# A minibinder on the helices of ZapA

The surface this binder covered was built mainly from helices, with a largely hydrophobic middle, charged side chains around the rim and strands along one edge. It belonged to ZapA, a cell division protein from Gammaproteobacteria.

Target sequence: MKEDYITITICDQDYKIKCDESELELLNKSAAFLDIKMSEIKKVSPTMTKDKIAVMAALNIISLYLNKEEELQEFQNVSSEIESLQNSLKLEGFDE

Starting minibinder, 64 residues long: SAPLLVAAVRAAASILAQNGGEDGKRVAREVNDALDEGERLGPSAIPEALEEAARLWSRFLENN

Folding the sequences together gives this model.
């Protein structure tokens, strides 16, 4: 089970992927994530070819990454606003 | 995380290379080259590398 190639299964097909031993767990997790995304696309578009399904899944993954950064920033801003409101309510409700 | 998402994109490139003919092999190679460059430059370059990969894959869909 050497670290040069591993076989991953996505949508009931096997793929050989070059992999260092140190990346094996990451690759297995990423393959499972990709499998989920490709399966979602296949359910919506059952006649799409594997090459297009893989491209579409990868585009969705990139979009999730870029939106996640945007959403994380917005979440931090809202969290700061909520803390400020909570402190204001705390002062009005408990300190007075 | 970024490493997980980059690895998923590389796995998708392998599927494209195995199923997309010569055009798929070329695009997969170009995507991996862009990701290799982003990883070489460091974590702050990963978003740009992913945007380049997205452009390359969008062109694959237009041409195929």
């Amino acid at each position: 089970m050497k670290e040069d190639y591993i076989t991953i299964t996505i949508c009931d097909q096997d793929y050989k992927i070059k992999c260092d031993e140190s990346e094996l767990e990451l690759l297995n997790k990423s393959a499972a994530f990709l499998d989920i995304k490709m399966s979602e696309i296949k359910k919506v578009s059952p006649t799409m070819t594997k090459d297009k399904i893989a491209v579409m899944a990868a585009l969705n993954i990139i979009s999730l990454y870029l939106n996640k950064e945007e959403e994380l920033q917005e979440f931090q801003n809202v969290s700061s606003e909520i803390e400020s409101l909570q402190n204001s309510l705390k002062l009005e409700g408990f300190d007075e | 995380s970024a490493p997980l998402l980059v690895a998923a994109v590389r796995a998708a490139a392998s599927i494209l290379a195995q199923n997309g003919g010569e055009d798929g092999k070329r695009v997969a190679r170009e995507v991996n080259d862009a990701l290799d460059e982003g990883e070489r430059l460091g974590p702050s370059a990963i978003p740009e590398a992913l945007e380049e990969a997205a452009r390359l894959w969008s062109r694959f869909l237009e041409n195929n």

In the starting design, helix 1 lay across the target's helices and reached its strands, while helix 3 followed the target from Asp51 to Tyr65. Each round mutated the best design so far and was compared with it. All the structures and outcomes here were computed, and none was checked by experiment.

## The helix 3 face and its surroundings

We began with phenylalanine 60 to tyrosine, in helix 3, where the phenylalanine had rested against the target's Asp51 and Val55. Compared with the start, this binder showed a gain in predicted affinity, and the mutation was kept. Tyrosine held both contacts and added a hydrogen bond to Asp51. An aromatic ring bearing a polar group probably suited a spot where a hydrophobic side chain sat beside a charged one.

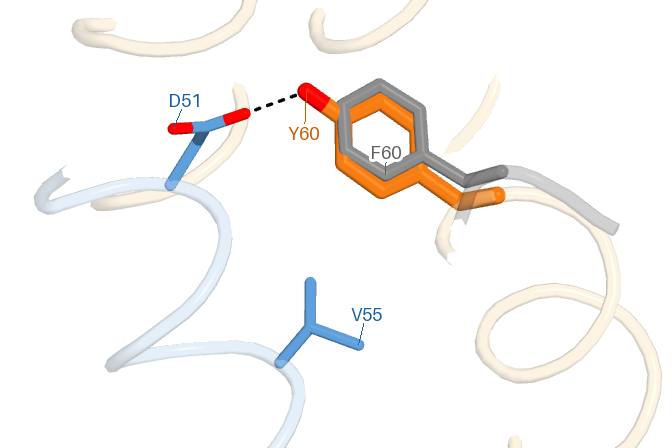
Phenylalanine 60 to tyrosine, with the old side chain in gray, the new one in orange and the target's Asp51 and Val55 in blue. Here and below, any dashes link polar atoms that lie close in one sampled model; the description keeps to bonds found in a majority of the models.

Round two paired glycine 20 to tyrosine, in helix 1, with proline 47 to methionine, in helix 3. The glycine had only grazed the target's Asp51, and the proline its Tyr65 and Leu66. With both mutations made, the binder was predicted to bind far worse, and they were dropped. No reliable placement on the target emerged. Glycine and proline both have unusual backbone preferences, so either replacement might have disturbed the binder's shape.

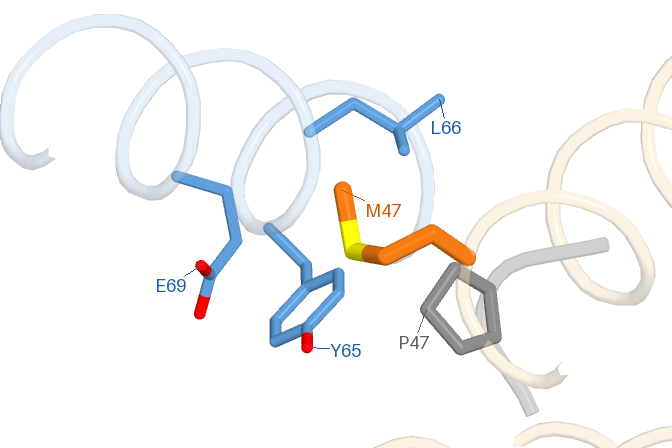
Proline 47 to methionine, with the target's Tyr65, Leu66 and Glu69.

Next came leucine 4 to isoleucine, in helix 1, with glutamate 51 to glutamine, in helix 3. The leucine had touched the target's Leu26, Lys29 and Ser30, and the glutamate its Leu66. In the prediction, the variant bound about as strongly as the best design so far, and it was set aside. Isoleucine lost only Lys29 and glutamine still met Leu66, suggesting that the charge at binder position 51 mattered little.

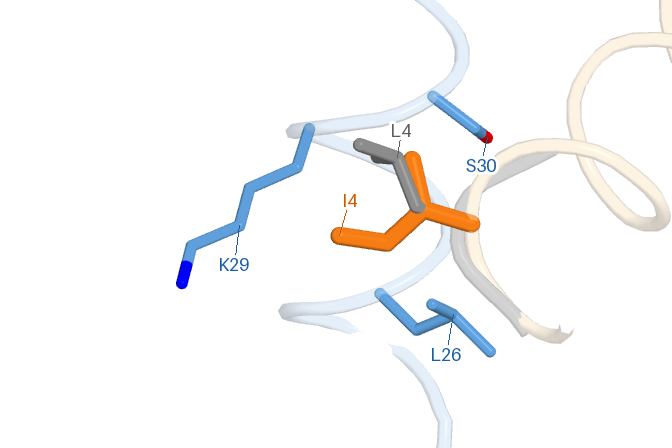
Leucine 4 to isoleucine, beside the target's Leu26, Lys29 and Ser30.

## The first turns of helix 1

Round four changed alanine 2 to glycine at the tip of helix 1, where the alanine had leaned on the target's Tyr65. Computed affinity rose over the best design so far, and the glycine was carried forward. It hardly reached Tyr65, but the binder's Leu5, Val6 and Ala7 picked up the target's Leu64, Tyr65 and Leu26, respectively. The helix may have settled differently in this particular design, though the contacts gave no firm explanation.

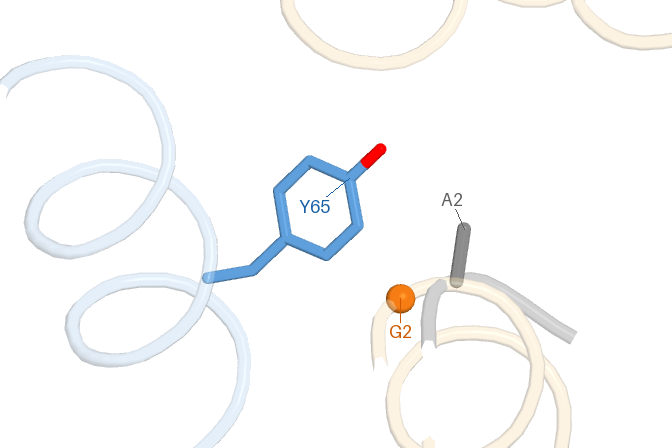
Alanine 2 to glycine, next to the target's Tyr65.

Further along that helix came alanine 11 to leucine. The alanine had just brushed the target's Ile17 and Leu34. With this mutation, the binder was expected to bind better, and the leucine stayed. It reached Ile8, Ile10 and Ile17 on the target's strands and Leu27, Ala31 and Leu34 on the neighbouring helix, while the binder's Asn19 gained a hydrogen bond to the target's Tyr15. The likely benefit was more side chain in a hydrophobic hollow that alanine had left mostly empty.

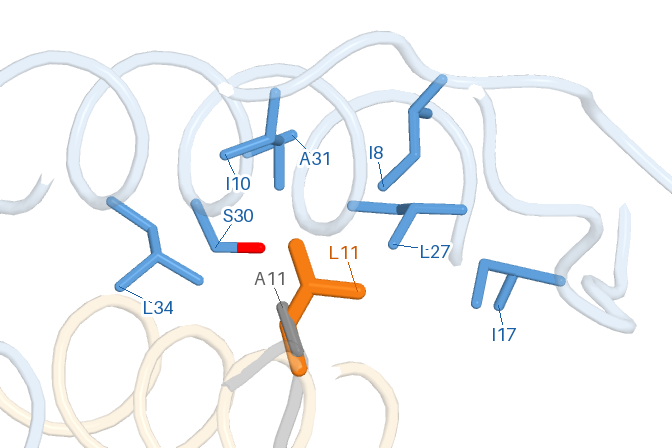
Alanine 11 to leucine, among the target's Ile8, Ile10, Ile17, Leu27, Ala31 and Leu34.

## Around the target's Val55

Round six took tyrosine 60 to tryptophan. The tyrosine had lain against the target's Asp51 and Val55, hydrogen bonding to the aspartate. The variant was modelled to bind about as strongly as the best design so far, so tyrosine remained. Tryptophan lacked the hydrogen bond but covered both residues and the target's Lys52. That bond was apparently dispensable, perhaps because the broader ring made up for it.

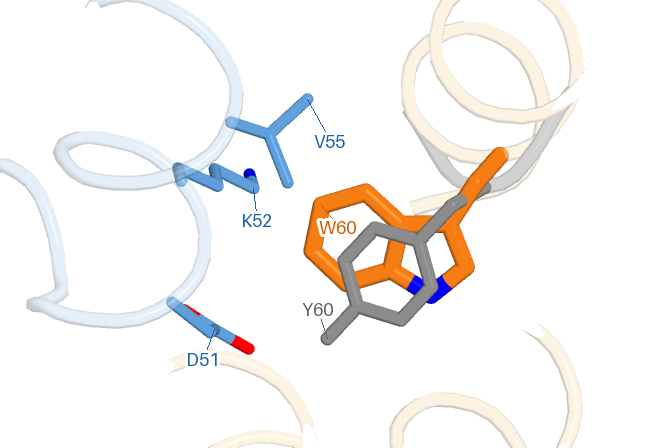
Tyrosine 60 to tryptophan, with the target's Asp51, Lys52 and Val55.

Next door was leucine 61 to methionine, where the leucine had contacted the target's Lys52 and Val55. Predicted affinity showed essentially no change, and leucine was retained. Methionine kept both partners and extended to the target's Met56, so either hydrophobic side chain seemed adequate at this end of helix 3.

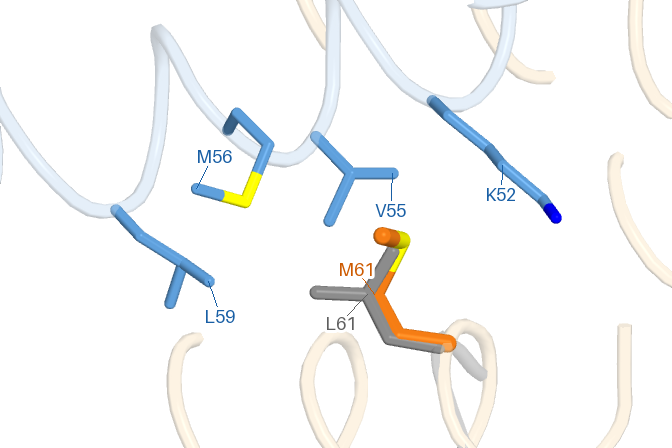
Leucine 61 to methionine, near the target's Lys52, Val55, Met56 and Leu59.

## The two ends of helix 1

Round eight changed leucine 5 to phenylalanine. The leucine had sat among the target's Phe33, Ile61, Leu64 and Tyr65. With the ring in place, the binder was predicted to bind about equally well, and the mutation was not kept. Phenylalanine held those neighbours and added the target's Lys68, while the binder's Asn19 lost its hydrogen bond. Extra bulk seemed to bring no net benefit here.

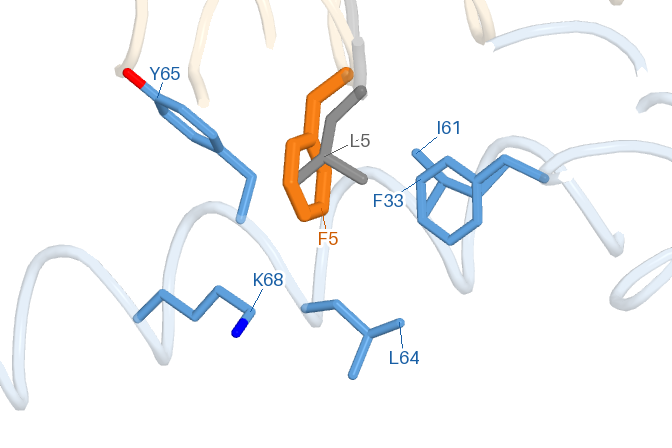
Leucine 5 to phenylalanine, among the target's Phe33, Ile61, Leu64, Tyr65 and Lys68.

Then came leucine 4 to glutamate. By this stage the leucine lay against the target's Lys29, Ser30 and Phe33. In the model, the variant bound less strongly than the best design so far, and it was discarded. Glutamate formed a salt bridge with Lys29 and touched the target's Leu26, but let go of Ser30 and Phe33. A charge pair at the rim probably could not repay the loss of a hydrophobic side chain such as leucine or isoleucine.

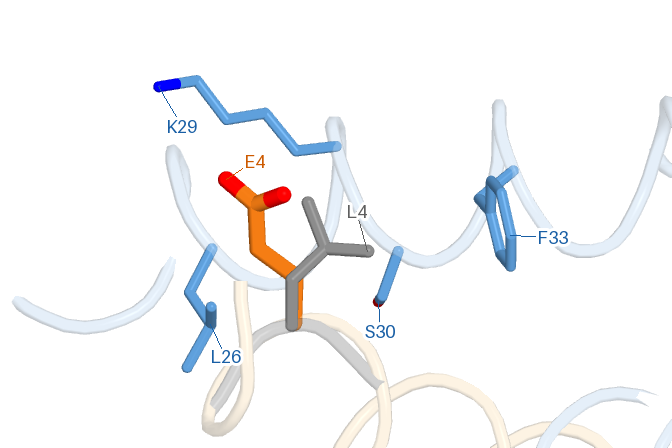
Leucine 4 to glutamate, with the target's Leu26, Lys29, Ser30 and Phe33.

At the other end of the helix, glutamine 18 to glutamate altered a residue resting on the target's Tyr15. Computed affinity was about level with the best design so far, and glutamine stayed. Glutamate, nearly the same shape, rested on the same ring, and its charge appeared to matter little.

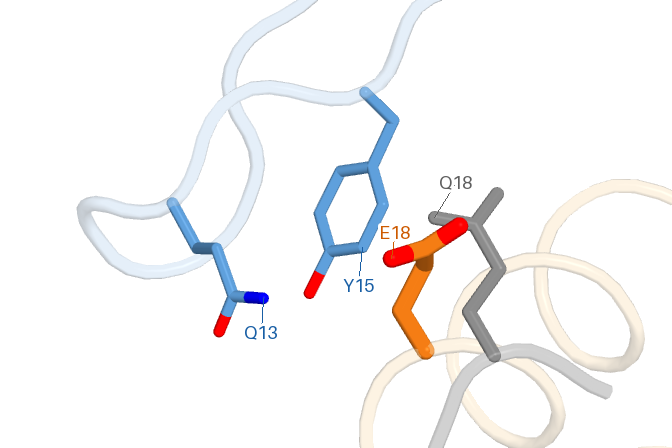
Glutamine 18 to glutamate, beside the target's Gln13 and Tyr15.

Round eleven combined glycine 2 to phenylalanine with glutamine 18 to methionine. The glycine had skimmed the target's Tyr65, and the glutamine had lain on its Tyr15. With both made, the binder was expected to bind worse, and neither was kept. Methionine still met Tyr15, while phenylalanine scarcely reached the target's Glu69. The binder's Leu4, Leu5 and Val9 lost the target's Phe33, Leu64 and Ile61, respectively. The bulky ring may have nudged the helix, but the two effects could not be separated.

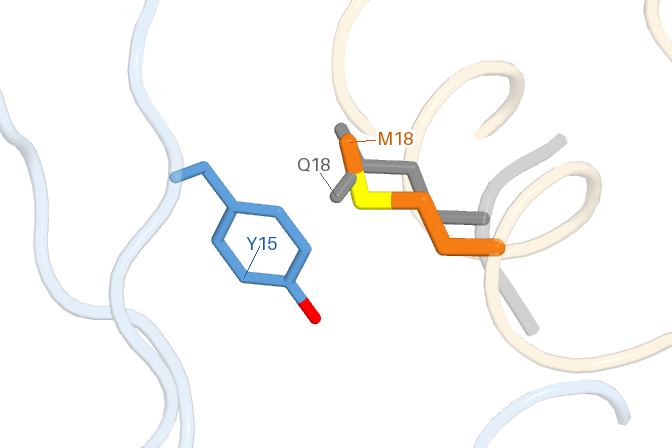
Glutamine 18 to methionine, against the target's Tyr15.

## Along helix 3 and across to the strands

Isoleucine 46 to leucine and tyrosine 60 to methionine came together, at opposite ends of helix 3. The isoleucine had contacted the target's Tyr65, and the tyrosine its Val55 and, with a hydrogen bond, Asp51. The variant was predicted to bind far less strongly than the best design so far and was dropped. Leucine only grazed Tyr65, and methionine lost Asp51 and made faint contact with Val55. Both ends seemed to have loosened, so neither mutation could take the blame alone.

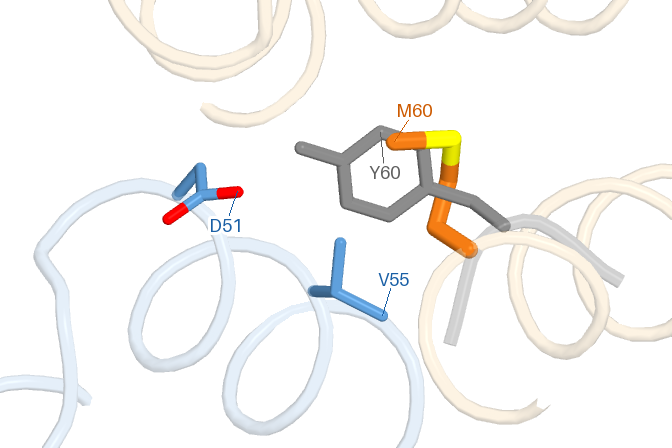
Tyrosine 60 to methionine, with the target's Asp51 and Val55.

Round thirteen joined serine 14 to leucine, in helix 1, with tryptophan 57 to phenylalanine, in helix 3. The serine had hardly met the target's Ile17, while the tryptophan had covered its Val55, Ala58, Leu59 and Ile62. Against the best design so far, predicted affinity rose, and both mutations were carried forward. Leucine settled onto Ile17, which the binder's Leu11 gave up, and phenylalanine kept all of tryptophan's partners. Better hydrophobic cover of the strand, an easier fit for the smaller ring, or both could have been responsible.

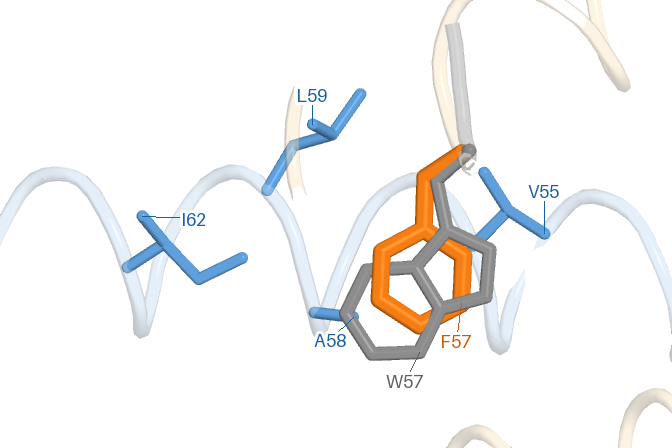
Tryptophan 57 to phenylalanine, over the target's Val55, Ala58, Leu59 and Ile62.

## From the tip of helix 1 to the hydrophobic middle

Glycine 2 to alanine then restored the starting residue, where glycine had been just within reach of the target's Tyr65. With this reversal, the binder was computed to bind about equally well, and glycine remained. Alanine leaned on Tyr65 again, while the binder's Leu5 and Val6 lost the target's Leu64 and Tyr65. Glycine's earlier advantage apparently depended on the rest of the design.

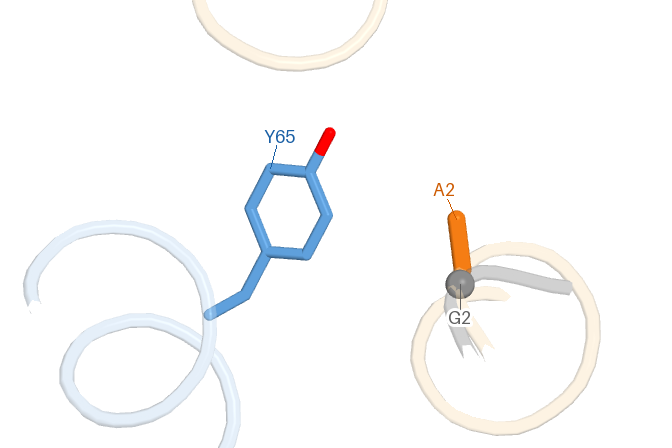
Glycine 2 to alanine, next to the target's Tyr65.

Round fifteen paired alanine 12 to valine, midway along helix 1, with glutamate 51 to isoleucine. The alanine had touched the target's Leu34 and Ala58, and the glutamate its Leu66. The variant was modelled to bind about as strongly as the best design so far and was set aside. Valine added the target's Ala54 and isoleucine stayed on Leu66, but contacts near the start of helix 1 slipped, possibly cancelling any benefit.

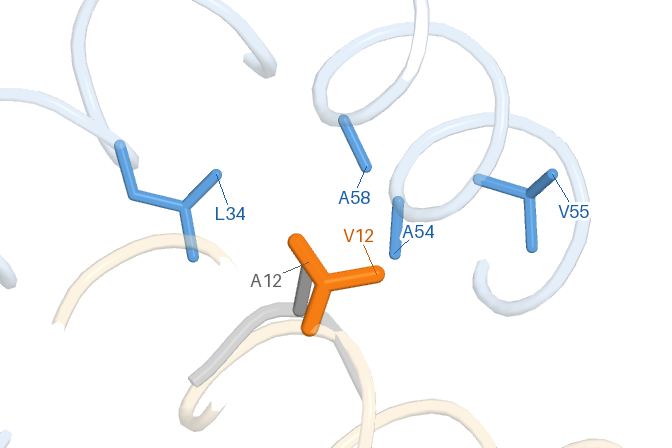
Alanine 12 to valine, among the target's Leu34, Ala54, Val55 and Ala58.

Leucine 5 to glutamate put a charge where the leucine had met the target's Phe33, Ile61, Leu64 and Tyr65. The binder showed no real change in predicted affinity, and leucine was retained. Glutamate kept Ile61 and Tyr65 and formed a salt bridge with the target's Lys68, which may have offset the lost packing.

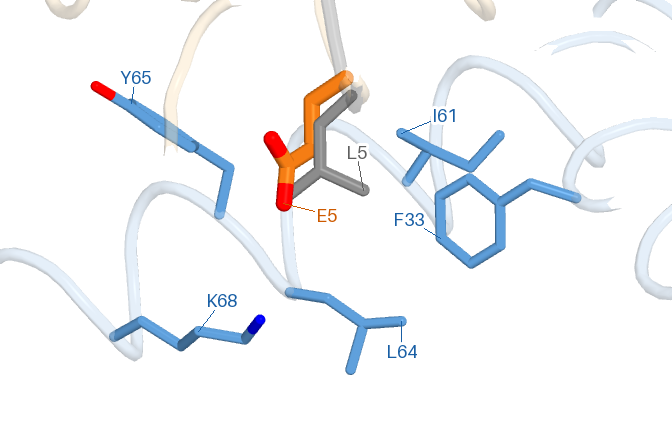
Leucine 5 to glutamate, with the target's Phe33, Ile61, Leu64, Tyr65 and Lys68.

Round seventeen changed leucine 11 to valine. In this design the leucine had touched the target's Ile8, Leu27, Ser30 and Ala31. With the shorter side chain, the binder was expected to bind about equally well, so leucine stayed. Valine met only the target's Leu34, while the binder's Ala8 picked up Ser30. The contacts did not explain the tie, though a hydrophobic residue somewhat larger than alanine may have been enough.

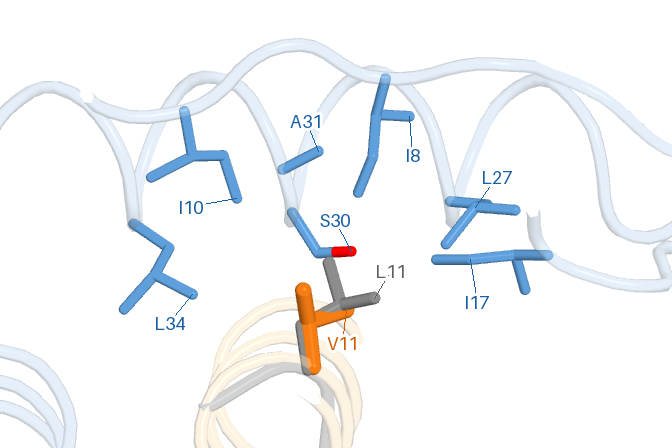
Leucine 11 to valine, among the target's Ile8, Ile10, Ile17, Leu27, Ser30, Ala31 and Leu34.

## The whole interface

The best design overall came from round thirteen and was predicted to bind far better than the start, with a confidently modelled interface. It carried alanine 2 to glycine, alanine 11 to leucine, serine 14 to leucine, tryptophan 57 to phenylalanine and phenylalanine 60 to tyrosine.

Its sequence: SGPLLVAAVRLAALILAQNGGEDGKRVAREVNDALDEGERLGPSAIPEALEEAARLFSRYLENN

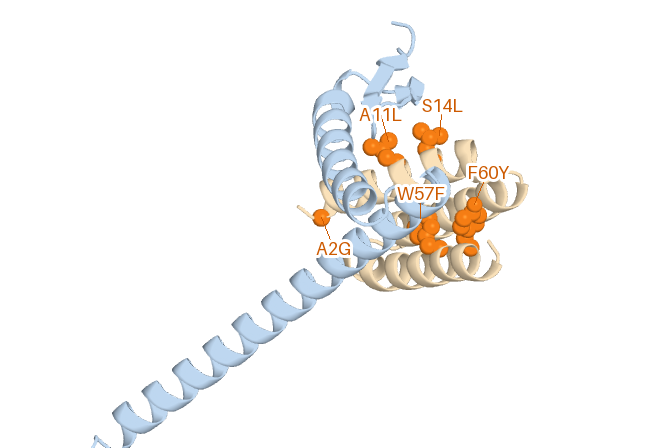
The whole final complex, with the target in pale blue, the binder in pale orange and the side chains that differ from the start as orange spheres.

So what did ZapA want from a binder? The predictions favored a hydrophobic face spread over two helices. On helix 1, that meant leucine or valine at position 11, with Leu14 and Ile15 against the target's strands, and leucine or isoleucine at position 4. On helix 3, Leu50, Ala54 and Phe57 gathered around the target's Ile62, although Phe57 and Leu14 were only ever introduced together. Position 60 did best with tyrosine or tryptophan beside the target's Asp51 and Val55.

Binder positions 5, 12, 18, 51 and 61 tolerated alternatives without a predicted gain, and position 2 did well with a small residue. The predictions argued against glutamate at position 4, even with its salt bridge. Less certainly, because these mutations came in pairs, they also argued against replacing Gly20 and Pro47, against a bulky ring at position 2 alongside methionine at 18, and against giving up the aromatic ring at 60 alongside leucine at 46.